A binder for this site on a barstar (barnase inhibitor) domain-containing protein from Streptomycetaceae must reconcile two kinds of chemistry. The target's loops present arginines, a histidine and a phenylalanine, while a neighbouring helix sets an aspartate among nonpolar side chains. The problem is to cover the greasy surface without leaving the nearby charges stripped of water and unpartnered.

Target sequence: MDELVLDVRGLRVATLMEFREALVAVNAEALGHWRGRSLDALWDIIENRGFSELLDCHDVLVVRVDREGFLSAENADTRASLLDLFERATHARLEPL

Starting binder, 82 residues: GPTREELEARLKEVEEEEDEVDEELDEPSDEIYDYFFRLLRIKRLLAKNPDASDEEIEELANQFDEDYAELKALVAAAIAAQ

Co-folded model of the target and the binder:
């Protein structure tokens, strides 16, 4: 099983914009096409694929986030949506560590 | 209606336009980038359907025209605002 690991622990990820920025800072080639904050776009890129050759050569995307501070309380609805997205995905997972 | 090749050429030009927008606007809105992604999705649909019929190509081209017109309006408004 080939995994592409994007580890954003240690970066400030309090908002969806900061989540996108952190992912691009770690690997722009993998998720650079996710330029807006649309979760529908993120789903297409990580699960349906067809946008990034680098990402698509790996069976699974693994995103590592800090257990604390990831999408803080005022962004709780966004955090729930994002957790649900990764939970539903078969080609990606989120690891809060 | 346009040929497959004409639509593909237009979609390639859109990628260059995204780079130009990045240079011209300080902070393009999420909506601008979402429309660029809609156009990129059309490119993916073409790539996944190499045997698309003329009718299917025309449908994608109409979708392109609608999304591109909105994108241009958003970009023009953003340029005027800065």

Every structure and outcome described here comes from computation, and none from experiment.

At the start, E18 and D22 on the binder's first helix form salt bridges with target R35. On its second helix, D30 pairs with target R37, Y33 lies against target R35, and R41 pairs with target D44. Binder F37 covers target A41, D44, I45 and F51, the last of which also meets binder L40 and R44. Each mutant is made from the incumbent, the best design so far, and residues are the binder's unless marked as the target's.

## Mutant 1

For D22E with L40M, the takeaway is that predicted binding improves. The longer E22 keeps the salt bridge to target R35 and now packs against it, as does E18, while D19 adds another bridge. M40 retains target F51 but loses target H33, and Y33 gives up its hydrogen bond to target R35. A fuller acidic surround for that arginine may explain the gain. Both substitutions carry forward.

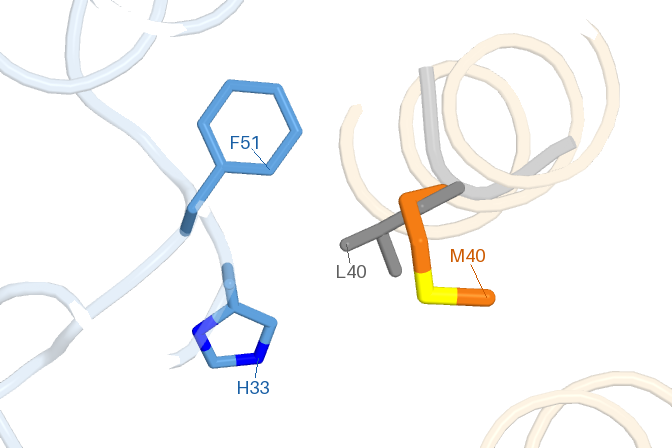
L40M beside target H33 and F51, with the old side chain gray, the new one orange and target residues blue. Each close-up shows one of several predicted models, with close polar atoms joined by dashes; the text follows the consensus of the predictions, so the two can differ.

## Mutant 2

Computed against the incumbent, Y33R with D34E is strongly negative for binding. Y33 ordinarily covers target R35 and G36, whereas D34 only grazes target S38. The mutant cannot be placed reliably, plausibly because a positive charge replaces a ring beside the target's arginine.

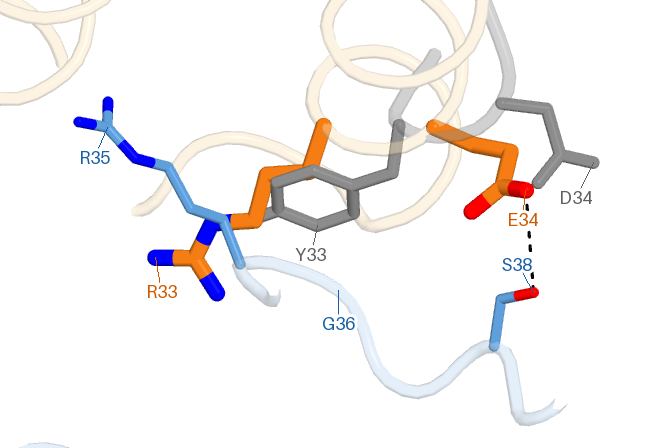
Y33R and D34E near target R35, G36 and S38.

## Mutant 3

The mutant carrying E18K and F37Y is modelled to bind far less strongly than the incumbent. Its pose is uncertain, but either substitution could be responsible: lysine reverses a charge paired with target R35, and tyrosine adds a hydroxyl to a ring already packed against the target helix.

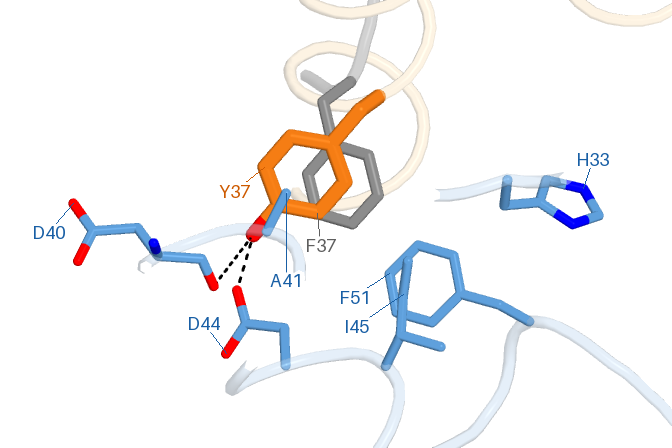
F37Y among target H33, D40, A41, D44, I45 and F51.

## Mutant 4

With E22N and R41L, the binder should hold the target much less tightly. Neutral side chains replace the salt-bridge partners of target R35 and D44, and no dependable complex emerges. The cost may lie in these particular replacements as much as in the missing charges.

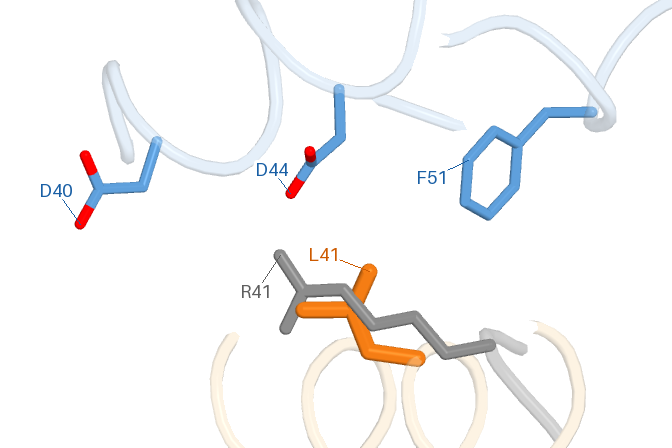
R41L near target D40, D44 and F51.

## Mutant 5

Predicted affinity falls sharply with M40W and K48T. In the incumbent, M40 rests on target F51 and K48 just brushes the target's N48 to G50 stretch. A rigid indole may not fit where flexible methionine does, though there is no trustworthy pose to confirm this.

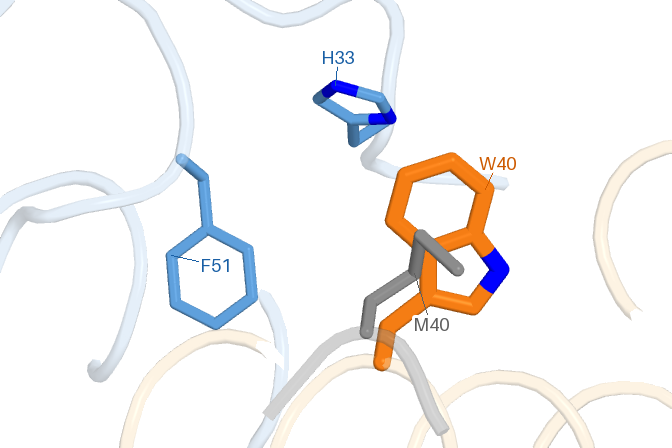
M40W beside target H33 and F51.

## Mutant 6

The computed effect of E22M with F37Q on binding is highly unfavorable. Methionine cannot form a salt bridge with target R35, and glutamine offers target A41, I45 and F51 an amide in place of a ring. Losing that flat packing surface may be why the complex is left unresolved.

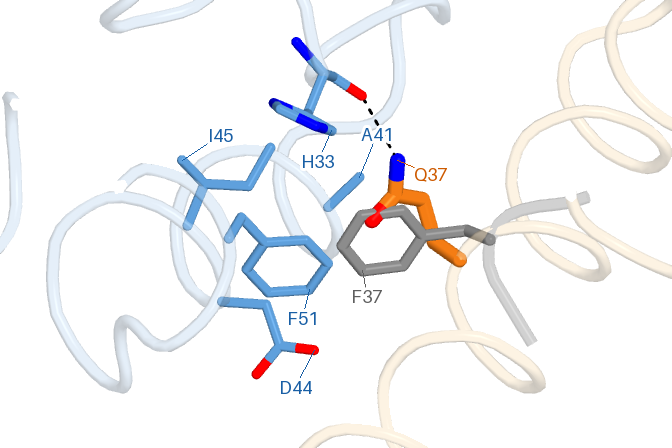
F37Q among target H33, A41, D44, I45 and F51.

## Mutant 7

Taken together, F36Y, K43M, R44A and A47K improve predicted binding. A44 surrenders the arginine's salt bridge to target D44 and hydrogen bond to the target R49 backbone, yet still meets target G50 and F51. K48 now hydrogen-bonds to the backbone of target N48 and R49, and E15 to target H33. Y36, M43 and K47 make little or no contact. Alanine may let the target loop settle against K48, although its share is not isolated. All four substitutions are kept.

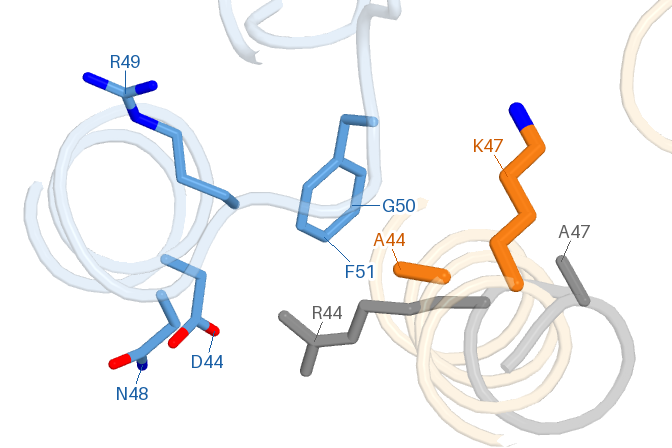
R44A and A47K near target D44, N48, R49, G50 and F51.

## Mutant 8

Against the new incumbent, E15T, E18N, F37L and K47T compute as strongly negative for binding. T15 loses the hydrogen bond to target H33, and N18 the salt bridge to target R35. L37 keeps the nonpolar contacts but leaves target D44, while A44 and T47 disengage from the target loop. New hydrogen bonds from D30 and D34 apparently cannot compensate.

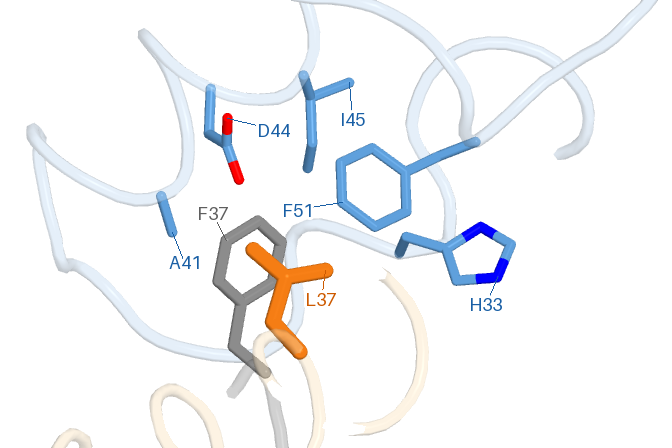
F37L among target H33, A41, D44, I45 and F51.

## Mutant 9

With E18M, E22D, M40E and A44R, the mutant is predicted to bind far less strongly. D22 still pairs with target R35, but M18 scarcely reaches it. E40 hydrogen-bonds to target H33 and R44 to the target R49 backbone, as E15 and K48 lose those same partners. The new bonds thus seem mere exchanges, leaving the lost E18 bridge unrepaid.

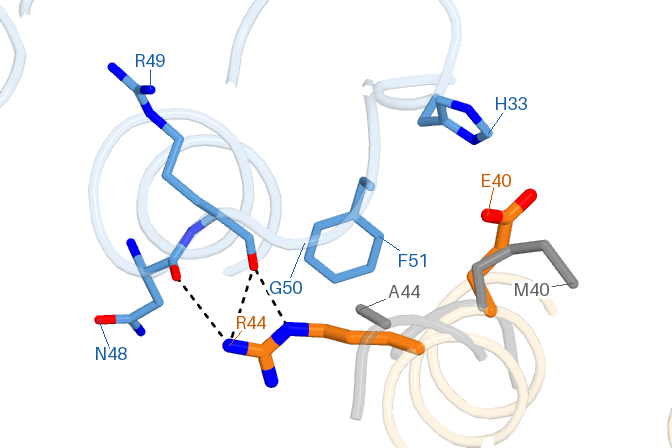
A44R and M40E near target H33, N48, R49, G50 and F51.

## Mutant 10

The mutant combining E22W, Y33W, R41N and M43N should bind about as well as the incumbent, which stays. W33 covers target R35 and G36 as tyrosine does, and N43 loses only a glancing contact. The salt bridges from positions 22 and 41 disappear, so neither appears indispensable here. New contacts with target H33, from E15, E18 and F37, may offset them.

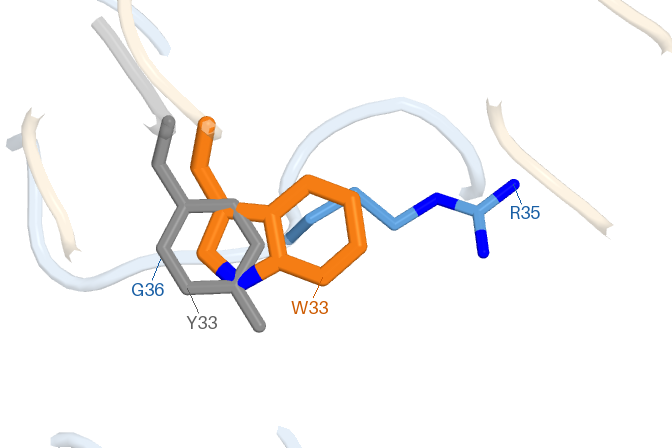
Y33W beside target R35 and G36.

## Mutant 11

Expected affinity drops steeply with E18K and K48M, and the binder finds no convincing placement. K18 would confront target R35 with a like charge, while methionine lacks the ammonium group through which K48 bonds to the target backbone. Either could account for the loss.

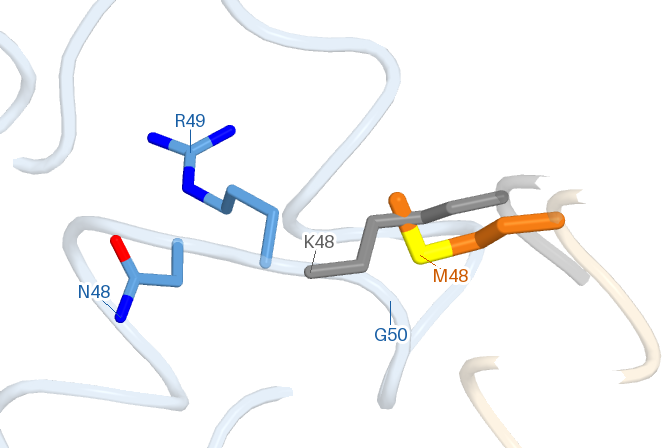
K48M near target N48, R49 and G50.

## Mutant 12

E15L, F37M, A44N and K48Y have a very unfavorable effect on modelled binding. They replace the hydrogen-bonding partners of target H33 and of the target N48 and R49 backbone, remove the central ring, and enlarge the residue against target G50. Without a reliable structure, these possible costs cannot be separated.

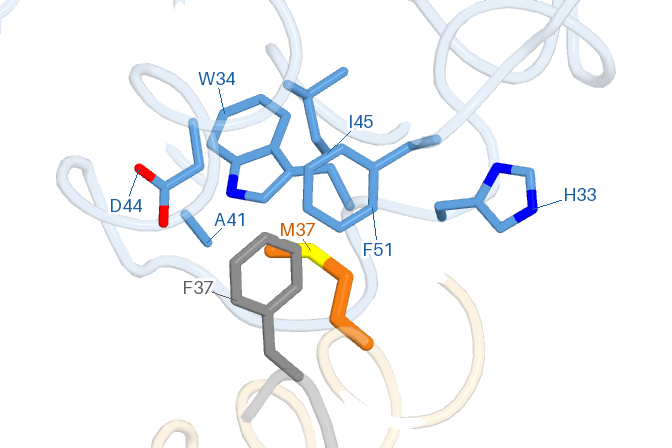
F37M among target H33, W34, A41, D44, I45 and F51.

## Mutant 13

The upshot of E18M, E22D, K47L and D54N is that predicted binding deteriorates greatly. M18 trades the salt bridge to target R35 for a backbone hydrogen bond, but D22 keeps its bridge and E15 gains one. L47 and N54 make little or no contact, and M40, R41 and K48 each lose some packing. These modest shifts do not fully explain so large a decline.

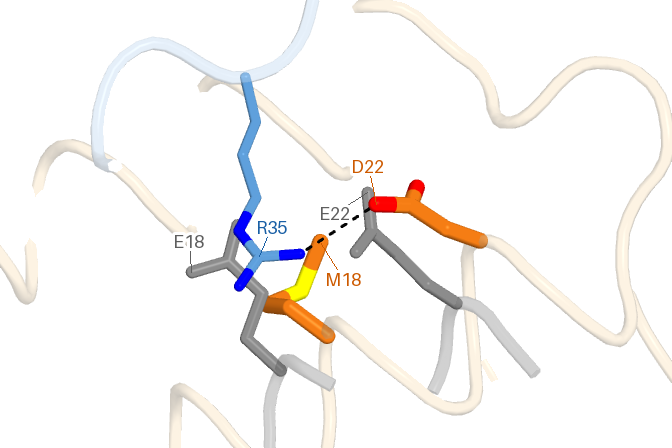
E18M and E22D beside target R35.

## Mutant 14

The computed outcome of E22K, D30F, Y33K and M40F is strongly negative for binding, with no credible pose. Lysines replace both an acid and a ring around target R35, which suggests repulsion. Target R37 also loses its acidic partner, and a stiff ring replaces the methionine against target H33 and F51.

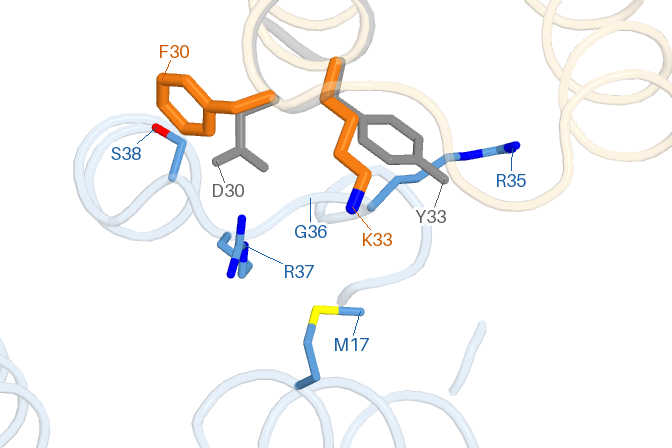
Y33K and D30F, laid onto the incumbent's pose, near target M17, R35, G36, R37 and S38.

## Mutant 15

Bearing E18L, D30E, Y33L and R41V, the mutant is expected to bind far less strongly. Its position on the target is undetermined. E30 preserves the charge facing target R37, but aliphatic side chains can reproduce neither the acid and ring at target R35 nor the bridge to target D44.

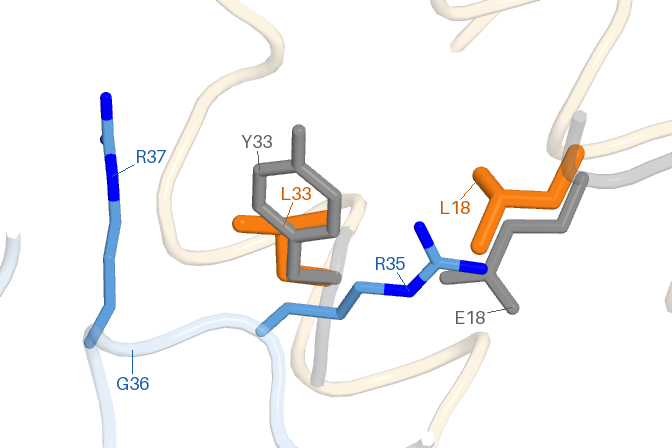
Y33L and E18L near target R35, G36 and R37.

## Mutant 16

Y33G with R41W should bind much less tightly than the incumbent. Glycine removes the cover over target R35 and G36 and tends to weaken helices, while tryptophan puts uncharged bulk beside target D44. Both explanations are tentative, since the model settles on no clear arrangement.

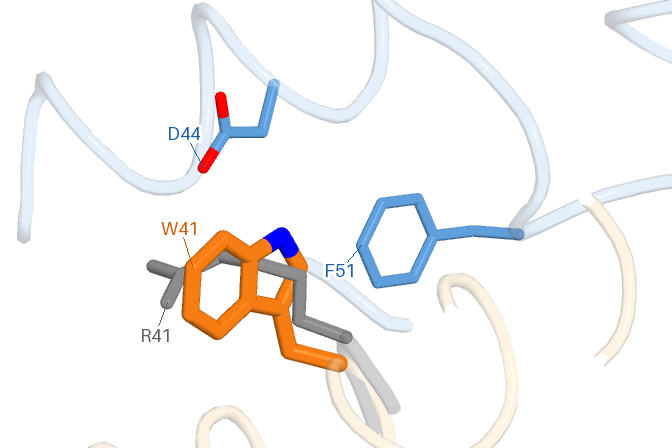
R41W beside target D44 and F51.

## Mutant 17

Predicted affinity decreases with E27D and F37H. D27, in a binder loop, gains a salt bridge to target R37, and H37 a hydrogen bond to target D44. However, H37 loses target I45 and M40 loses target H33, so the forfeited packing may outweigh the polar gains.

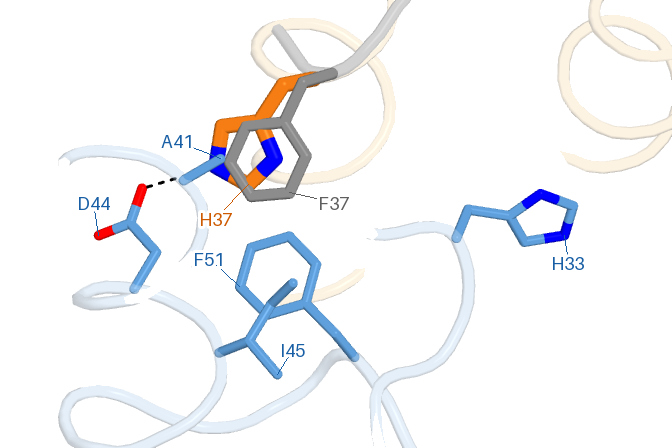
F37H among target H33, A41, D44, I45 and F51.

## Mutant 18

For F37I with A44Y, the modelled effect on binding is highly unfavorable, and no well-defined complex results. Branched isoleucine may be a poor stand-in for a flat ring on the target helix, and tyrosine may crowd target G50 and F51 where alanine fits.

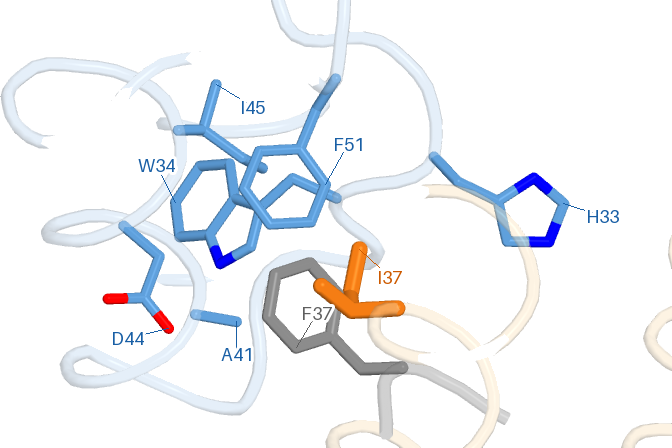
F37I among target H33, W34, A41, D44, I45 and F51.

## Mutant 19

With F37H and M40K, predicted binding improves. H37 again hydrogen-bonds to target D44, but this time retains all of phenylalanine's partners, including target I45. K40 lies along target H33 and F51 and bonds to that histidine's backbone, while E15 trades its hydrogen bond there for packing. These gains appear to outweigh lysine's proximity to the like charge of target R35. The contrast with mutant 17 suggests that histidine's value depends on its accompanying substitution. Both substitutions are retained.

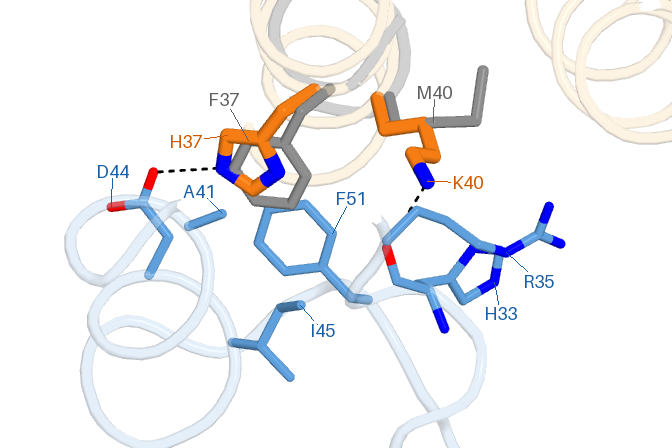
F37H and M40K among target H33, R35, A41, D44, I45 and F51.

## What the target asks of a binder

Mutant 19 is the best design overall and is predicted to bind far better than the start, from which it differs by D22E, F36Y, F37H, L40K, K43M, R44A and A47K.

Final sequence: GPTREELEARLKEVEEEEDEVEEELDEPSDEIYDYYHRLKRIMALLKKNPDASDEEIEELANQFDEDYAELKALVAAAIAAQ

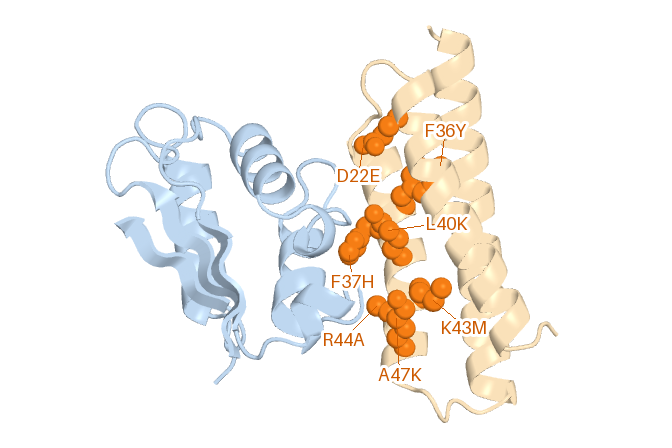
The final complex, with the target pale blue, the binder pale orange and side chains that differ from the start as orange spheres.

Because substitutions always arrive in groups, the preferences at single positions are inferences. Around target R35, the predictions favor acids at binder positions 18, 19 and 22 and an aromatic ring at 33. Every mutant lacking E18 or that ring fares far worse, whereas position 22 can lose its charge in at least one setting. D30 supplies the partner for target R37.

At the centre, they favor phenylalanine at 37 or, better, histidine there together with lysine at 40, a pair that both packs and hydrogen-bonds. Methionine also suits position 40. R41 pairs with target D44 but seems replaceable in the right company, and a small A44 goes well with a K48 that reaches the target backbone.

The predictions disfavor positive charge at 18, 22 or 33, tyrosine or a ringless side chain at 37, and an aromatic or acidic residue at 40. Overall, they tend to reward new polar bonds when the central packing and the pairing of E18 with target R35 survive.